# Edits to a nanobody against an LptE family protein

A helical glutamate, flanked by hydrophobic side chains, lies at the heart of this binding site on an LptE family protein from Sphingobacteriaceae. The binder is a nanobody (VHH). All structures here are models, and each edit's effect on binding is computed rather than measured.

Target sequence: MKKIVYLIAFTLFAHSLSGCYSFTGTSIPLSVKTYSVQFFENRAPLVDPTLSQKFTESLKDRISRQSPLALTKGFGDVNFEGTITGYRVEPVAFSSTGETGSAEQNRLTITVQVKCTNTKDEKQSFEQSFSQFENFSKTQNLSGVFQIELNQLIIDKLTTDIYNRAFSNW

Starting nanobody: EVQLVESGGGLVQTGGSLRLSCTASGSISSFVTIGWYRQVPGTQYELVAGIIHLQPPGYEDSVKGRFTISRDNAKNTLYLQMNSLKPEDTGMYYCAGYRFGSDSRSWGQGTQVTVSS

In silico complex, binder last:
């Protein structure tokens, strides 16, 4: 009984150590050569109709910049699909720049549901929700170039999280 | 970390032009967003113009048609061409950007733009 518990604990510990310690592309097995990103449909209410295109292209760009994988139109060795499920603004009670602790900030949050299918190692496949945010001053209108910048900053954080989840645990 | 250094500010009369430059110590193409912010003392920073990844350049409404943002990747330099300047364009102009994979925005020291009537 004690030997079985130690074996289970050792295997769980060893499994956690098999993860990647870097976000470089060197952790991706050579057998994984292609990737695909399906269009991420926007299912969040009251959203910019271009958000789907911007997120989808940003995910492709991240994978292309950080890995040797080649984009394919079909279903690659690693396939990404999903939906944008949330886009919301809510008040927060602190300043991100060290000003007052009063409710002088808003928070924009973007949430995506991602299904990643790894045809070369099914244990690396996942289906998971990702959420990221940016705080901004209540005196700033969330519109125009500011909104576009804020969306892209959040998208960059989301695509980083998705990339790391998909490729940093090999 | 990447350092940003602004130049090209100064005093100009209404209707005049200035070109601001921002030189990066690293690759300017590694920024998710990079742009120009301005501040009049006692007010909030305002994003004036930005180059945003996979987007056309963006402009604040009050400067559209008068200001043009551009970059030269070979020189790691961001530019702001400011035409038809008005007194309300007066302020401290900062180059700032957010790099891929960074948790924080990089800021320059600022360059003063003063538009006299």
């Amino acid at each position: 009984m004690k030997k079985i518990v130690y074996l289970i604990a050792f295997t769980l510990f060893a499994h956690s150590l098999s993860g990647c310690y870097s976000f470089t592309g060197t952790s991706i097995p050579l057998s994984v050569k292609t990737y695909s990103v399906q269009f991420f449909e926007n299912r969040a209410p009251l959203v910019d109709p271009t958000l789907s295109q911007k997120f989808t292209e940003s995910l492709k760009d991240r994978i292309s910049r950080q890995s040797p994988l080649a984009l394919t139109k079909g279903f690659g060795d690693v396939n990404f699909e999903g939906t944008i499920t949330g886009y919301r603004v809510e008040p927060v009670a602190f300043s991100s720049t060290g000003e007052t602790g009063s409710a002088e900030q808003n928070r924009l949050t973007i949430t995506v549901q991602v299904k990643c299918t790894n045809t070369k190692d099914e244990k690396q496949s996942f289906e998971q929700s990702f959420s990221q945010f940016e705080n901004f001053s209540k005196t700033q209108n969330l519109s125009g170039v500011f909104q576009i910048e804020l969306n892209q900053l959040i998208i960059d954080k989301l695509t980083t999280d998705i990339y790391n989840r998909a490729f940093s645990n090999w | 970390e990447v350092q940003l250094v602004e130049s090209g500010g100064g005093l100009v009369q209404t209707g005049g032009s200035l070109r601001l430059s921002c030189t990066a110590s690293g690759s300017i193409s590694s920024f998710v967003t990079i742009g120009w912010y301005r501040q009049v003392p006692g007010t909030q920073y305002e994003l004036v113009a930005g180059i945003i990844h996979l987007q056309p350049p963006g402009y604040e409404d009050s400067v559209k048609g008068r200001f043009t943002i551009s970059r030269d990747n070979a020189k790691n330099t961001l530019y702001l061409q400011m035409n038809s300047l008005k007194p309300e364009d007066t302020g401290m102009y900062y180059c700032a950007g957010y790099r891929f994979g960074s948790d924080s925005r990089s800021w320059g020291q600022g360059t003063q733009v003063t538009v006299s009537s």

Numbering is sequential along each chain and follows no antibody scheme. The glutamate, target E149, accepts hydrogen bonds from binder T33 and Y37 and forms a salt bridge with binder R105. Around it lie target V145, I148, Q152, L153 and D156, while another helical stretch presents K54, E57, S58, D61, R62 and R65. Each variant is made by editing the running best, initially the starting nanobody.

## 1. Y98F+R105G

With Y98F+R105G, predicted affinity falls sharply. In the starting CDR3, Y98 rests against target L153 and R105 pairs with target E149. The variant cannot be placed reliably, so its contacts are unknown. Losing the salt bridge is a plausible cause, although the tyrosine hydroxyl disappears at the same time.

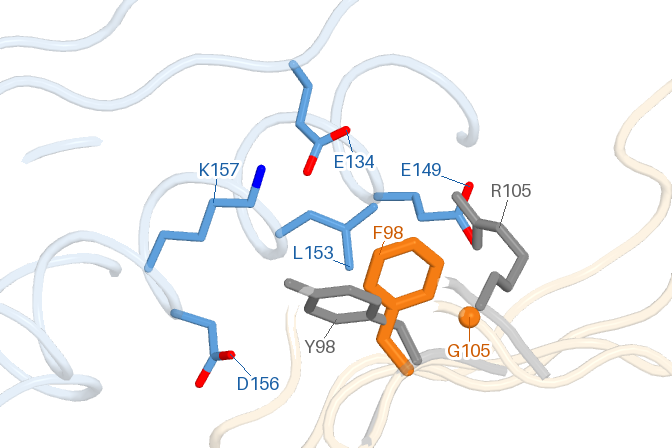
Y98F+R105G overlaid on the earlier pose near target E149, L153 and D156, with old side chains gray, new ones orange and target residues blue. Each close-up shows one of several predicted models, with close polar atoms joined by dashes; the description keeps to bonds found in a majority of the models.

## 2. S29P+H53D

S29P+H53D is expected to be a much weaker binder. S29 in CDR1 only grazes target R65, whereas H53 in CDR2 hydrogen-bonds to target D61 and lies against Q152. No dependable pose emerges after the edits. Aspartate may be repelled by D61, and proline may distort CDR1.

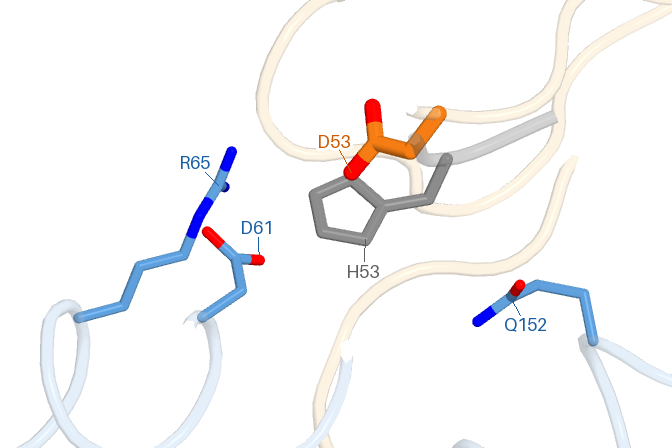
H53D beside target D61, R65 and Q152.

## 3. G101Q+R105W

G101Q+R105W is far inferior by the score. Both edits are in CDR3, where G101 has marginal contact with target D156 and R105 pairs with target E149. The new binding mode is uncertain, but a bulky, neutral tryptophan cannot keep the salt bridge, which again suggests that the charge matters.

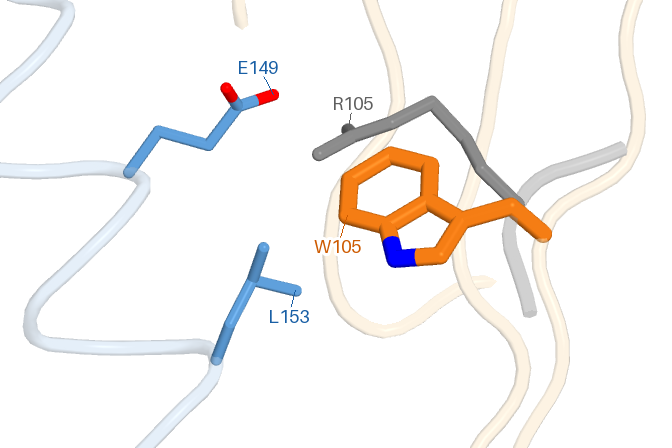
R105W overlaid on the earlier pose, with target E149 and L153.

## 4. T33I+Y98F

Predicted affinity falls steeply for T33I+Y98F. T33 in CDR1 hydrogen-bonds to target E149 and, like binder Y98, touches target L153. The variant has no trustworthy pose. Isoleucine may leave the glutamate facing a nonpolar group, but Y98F, shared with variant 1, could also contribute.

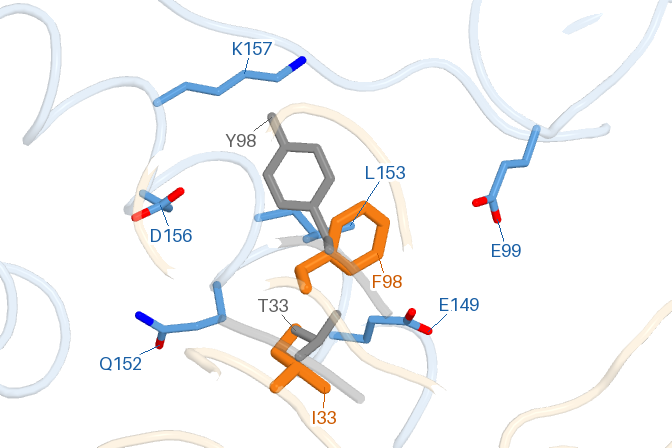
T33I+Y98F near target E149, Q152, L153 and D156.

## 5. H53F+Q55D+F100Y

With H53F+Q55D+F100Y, predicted affinity rises sharply, and this variant becomes the running best. In CDR2, F53 gives up the hydrogen bond to target D61 but spreads across E57, S58, D61 and Q152. Binder D55 forms a salt bridge with target K54, where glutamine only lay against K54 and I148. In CDR3, Y100 keeps the contact with target R65 and adds a hydrogen bond to it.

Elsewhere, framework Q44 gains a hydrogen bond to target T139, and binder T33 loses its bond to target E149. Broader packing and a matched charge probably outweigh the losses, though no edit can be credited alone.

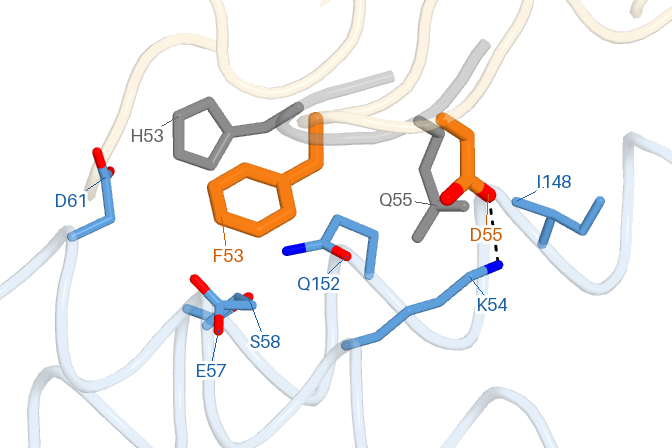
H53F+Q55D among target K54, E57, S58, D61, I148 and Q152.

## 6. T33S+G50A

T33S+G50A is superior by the score and is carried forward. Binder T33 sits against target E149 and Q152, while S33 recovers the hydrogen bond to E149, perhaps because the smaller side chain orients its hydroxyl more freely. Position 50 in CDR2 only brushes target V145 as either glycine or alanine, so the contacts reveal little about its role.

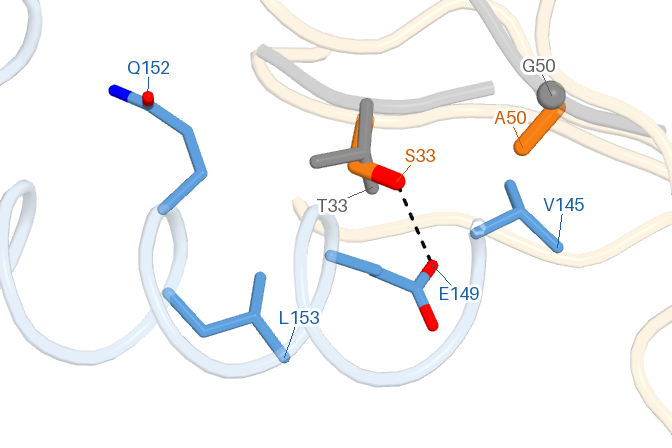
T33S+G50A with target V145, E149, Q152 and L153.

## 7. A50S+F53Q+D55Y

A50S+F53Q+D55Y is expected to be a far weaker binder than the running best. In CDR2, Q53 trades the ring's broad packing for a hydrogen bond to target D61, and Y55 lies against target K54 and I148 without a salt bridge. Binder S50 remains peripheral. Binder L54 gains packing and a backbone hydrogen bond to target K54, apparently too little to replace the ring and the charge.

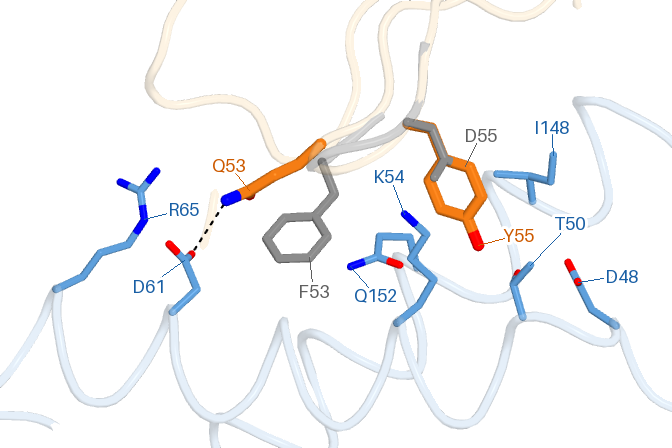
F53Q+D55Y near target K54, D61, I148 and Q152.

## 8. I52V+Y98R

Predicted affinity rises with I52V+Y98R, making it the running best. V52 in CDR2 touches target I148, E149 and Q152, just as isoleucine does. R98 in CDR3 keeps the contact with target L153 and adds salt bridges to E149 and D156, while framework Y37 loses its hydrogen bond to E149. A long cationic side chain suits this acidic helix and is the likelier explanation, although it is not tested alone.

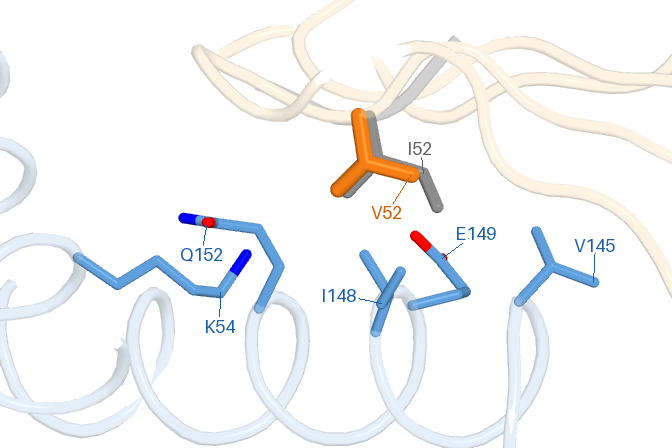
I52V beside target V145, I148, E149 and Q152.

## 9. Y100G+G101I

By the score, Y100G+G101I is far inferior. CDR3 loses the ring that rests on target R65, and G100 instead makes a backbone hydrogen bond to target R62. Binder I101 scarcely reaches target R62 and T160, and binder V52 loses contact with target E149. The isoleucine seems to offer little in return for the missing ring.

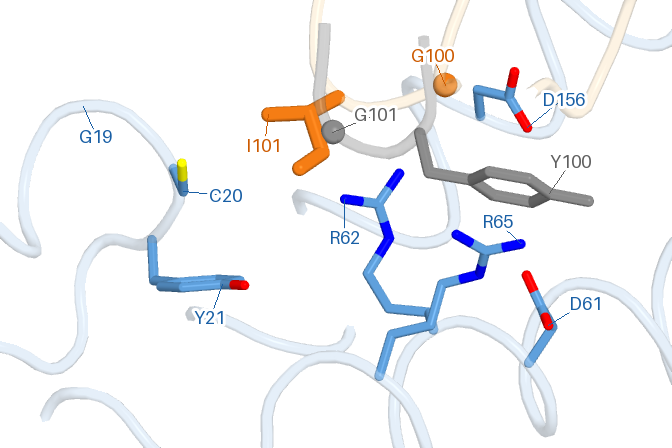
Y100G+G101I with target D61, R62, R65 and D156.

## 10. V52L+D103G

V52L+D103G is expected to be a weaker binder. L52 in CDR2 keeps target I148 but exchanges E149 and Q152 for V145. Binder R98 also leaves target E149 and D156 to pair with E134. Position 103 in CDR3 has no stable target contact before or after, so leucine's shape may be responsible, though glycine could alter the loop indirectly.

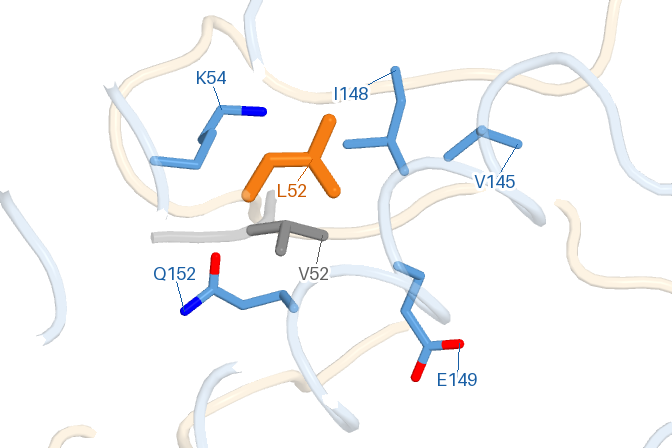
V52L near target V145, I148, E149 and Q152.

## 11. G58S+G101L

Predicted affinity is essentially unchanged by G58S+G101L, and the edits are not kept. Both glycines make only glancing contact, whereas S58 in CDR2 settles against target V145 and L101 in CDR3 against target R62, R65 and Q66. The added contact brings no evident benefit, possibly because each side chain differs in polarity from its partners.

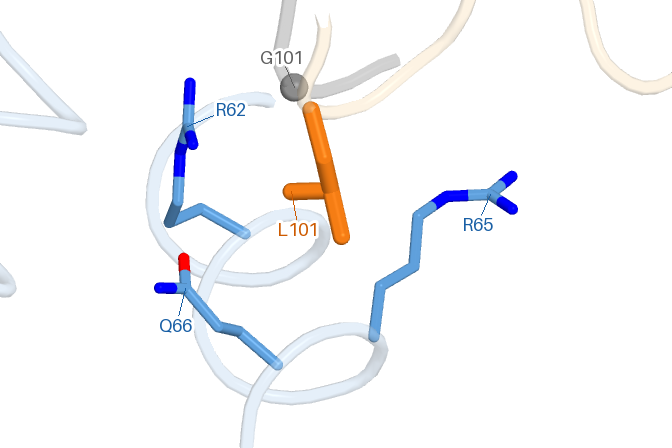
G101L beside target R62, R65 and Q66.

## 12. V52I+F53T+L54R

V52I+F53T+L54R is inferior by the score. In CDR2, I52 has the same partners as valine, but T53 retains only target Q152. Binder R54 stays against target E57, hydrogen-bonds to its backbone and forms a salt bridge with D61. The pose shifts, and binder R98 loses its bridges to target E149 and D156. The new charge pair appears insufficient to offset these losses.

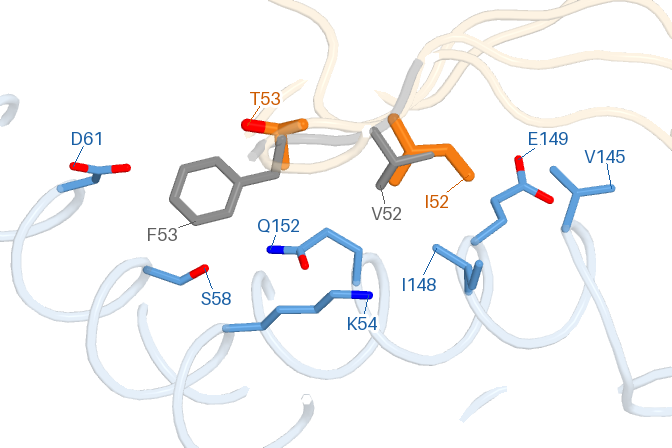
V52I+F53T among target S58, D61, I148, E149 and Q152.

## 13. L54K+Y59K

For L54K+Y59K, predicted affinity falls a long way. In CDR2, the lysine at 54 touches target E57 as leucine does, and position 59 moves from faint contact with target G144 and V145 to faint contact with I148. Binder F53 gains a backbone hydrogen bond to target K54, while binder D55 leaves target I148. These modest changes do not explain so large a fall.

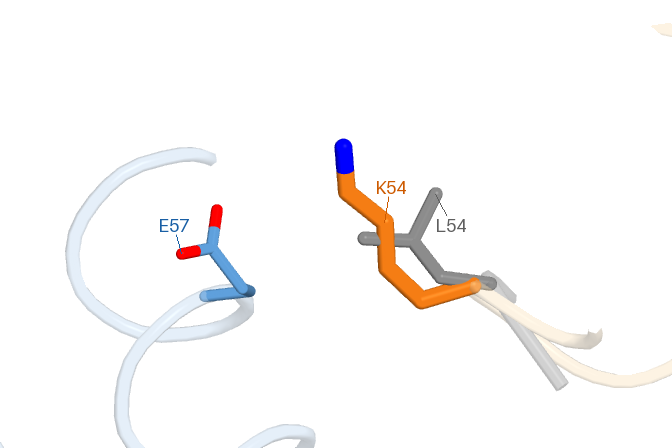
L54K next to target E57.

## 14. Y59T+R98A+Y100S

A weaker binder is expected from Y59T+R98A+Y100S. In CDR3, A98 loses the salt bridges to target E149 and D156 and hardly reaches L153, while S100 replaces packing on target R65 with hydrogen bonds to R62 and D156. Binder T59 stays marginal. The new bonds, and a restored one from framework Y37 to E149, may partly cushion the loss.

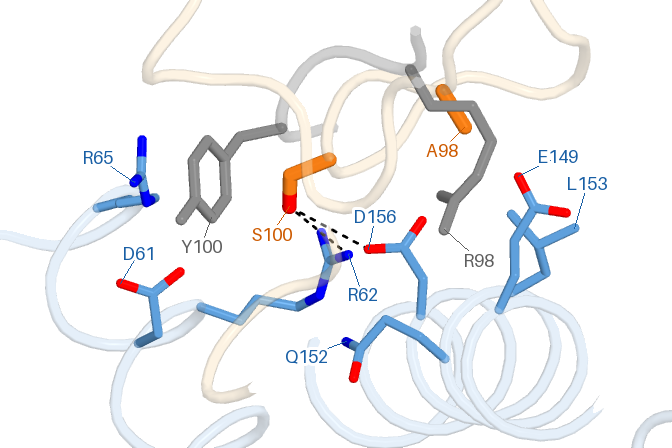
R98A+Y100S with target R62, R65, E149, L153 and D156.

## 15. S33Y+G58P

S33Y+G58P is greatly inferior by the score. In the running best, S33 hydrogen-bonds to target E149 and G58 skims target V145. The variant cannot be positioned with confidence. Tyrosine may be too large for the space beside the glutamate, and proline may force an unsuitable CDR2 backbone.

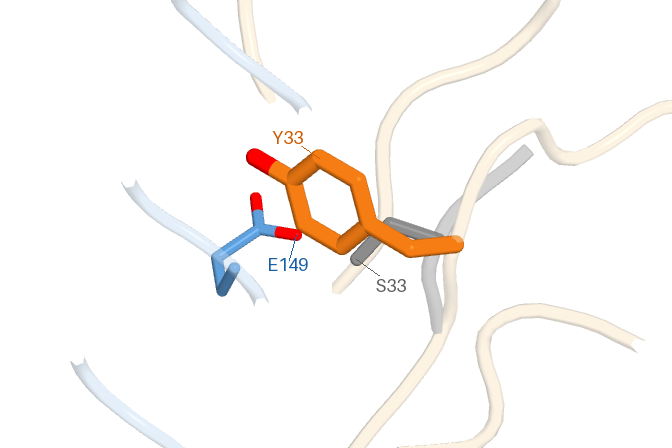
S33Y overlaid on the earlier pose beside target E149.

## 16. Y100P+R105G

Y100P+R105G brings a large fall in predicted affinity. In CDR3, P100 leaves target R65 and only grazes R62 and D156, and G105 loses the salt bridge to target E149. Binder R98 also turns from target E149 and D156 to E134. Hydrogen bonds appear from binder Y37 to E149 and from the binder G101 backbone to D156, but they seem a poor substitute for the lost charge pairs and ring.

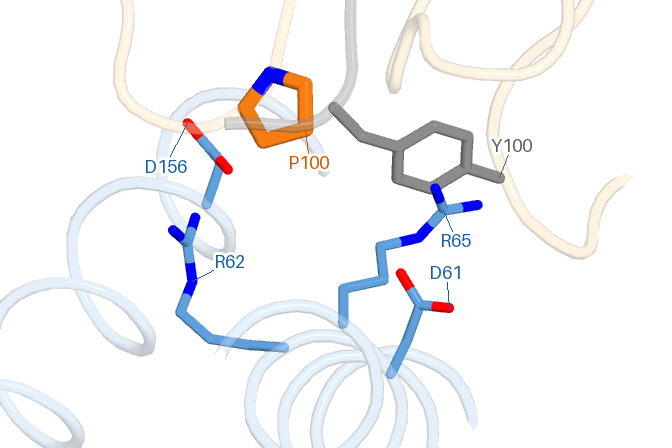
Y100P near target D61, R62, R65 and D156.

## 17. F53H+G58A

F53H+G58A is expected to be a weaker binder. In CDR2, H53 hydrogen-bonds to target S58 and still touches D61 and Q152, but no longer E57, while A58 makes fuller contact with target V145. Binder L54 and D55 lose packing, and target E149 exchanges its bridge with binder R98 for a hydrogen bond from Y37. The result fits a preference for phenylalanine at 53, without excluding an effect of the alanine.

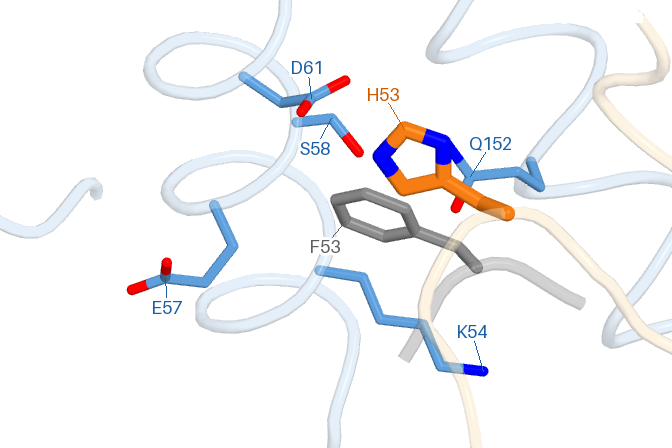
F53H among target K54, E57, S58, D61 and Q152.

## 18. A50G+D55I

With A50G+D55I, predicted affinity falls steeply. In the running best, A50 lightly touches target V145, and D55 pairs with target K54 and lies against I148. The variant yields no reliable pose. Because glycine at 50 is tolerated in variant 5, removal of the CDR2 charge is the more probable cause.

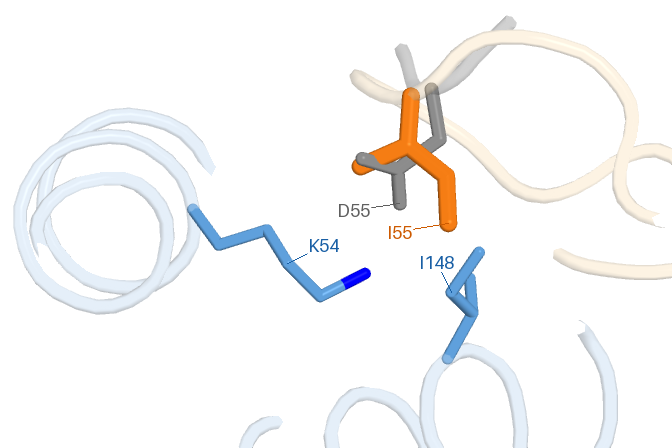
D55I overlaid on the earlier pose, with target K54 and I148.

## What the target wants from a binder

The best design overall is variant 8, which carries T33S+G50A+I52V+H53F+Q55D+Y98R+F100Y. It has a confidently modelled interface and is expected to be a much stronger binder than the start.

Final nanobody: EVQLVESGGGLVQTGGSLRLSCTASGSISSFVSIGWYRQVPGTQYELVAAIVFLDPPGYEDSVKGRFTISRDNAKNTLYLQMNSLKPEDTGMYYCAGRRYGSDSRSWGQGTQVTVSS

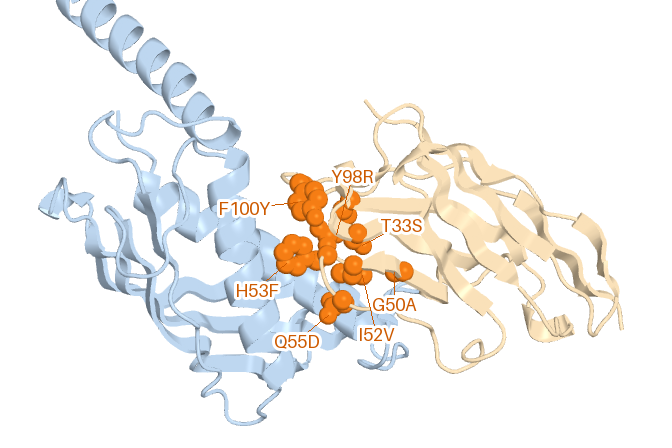
The whole final complex, with the target pale blue, the binder pale orange and side chains that differ from the start as orange spheres.

Every variant combines edits, so preferences at single positions are inferences. Around target E149, the predictions favor positive charge and a small hydrogen-bond donor: binder R98 bridging to E149 and D156, R105 pairing with E149, and S33 supplying a hydroxyl. Beside them, binder L47 and a β-branched V52 cover target V145 and I148, and framework Q44 hydrogen-bonds to target S137.

Along the other helical stretch, the predictions favor phenylalanine at binder 53 across target E57, S58 and D61, leucine at 54 against target E57, aspartate at 55 opposite target K54, and an aromatic ring at 100 against target R65.

They disfavor designs that remove either CDR3 arginine, enlarge position 33, put leucine at 52, make 53 polar, make 54 positive, neutralize 55 or strip the ring from 100. Extra contact from binder 58 and 101 brings no predicted gain, and new hydrogen bonds elsewhere do not appear to make up for lost aromatic packing or salt bridges.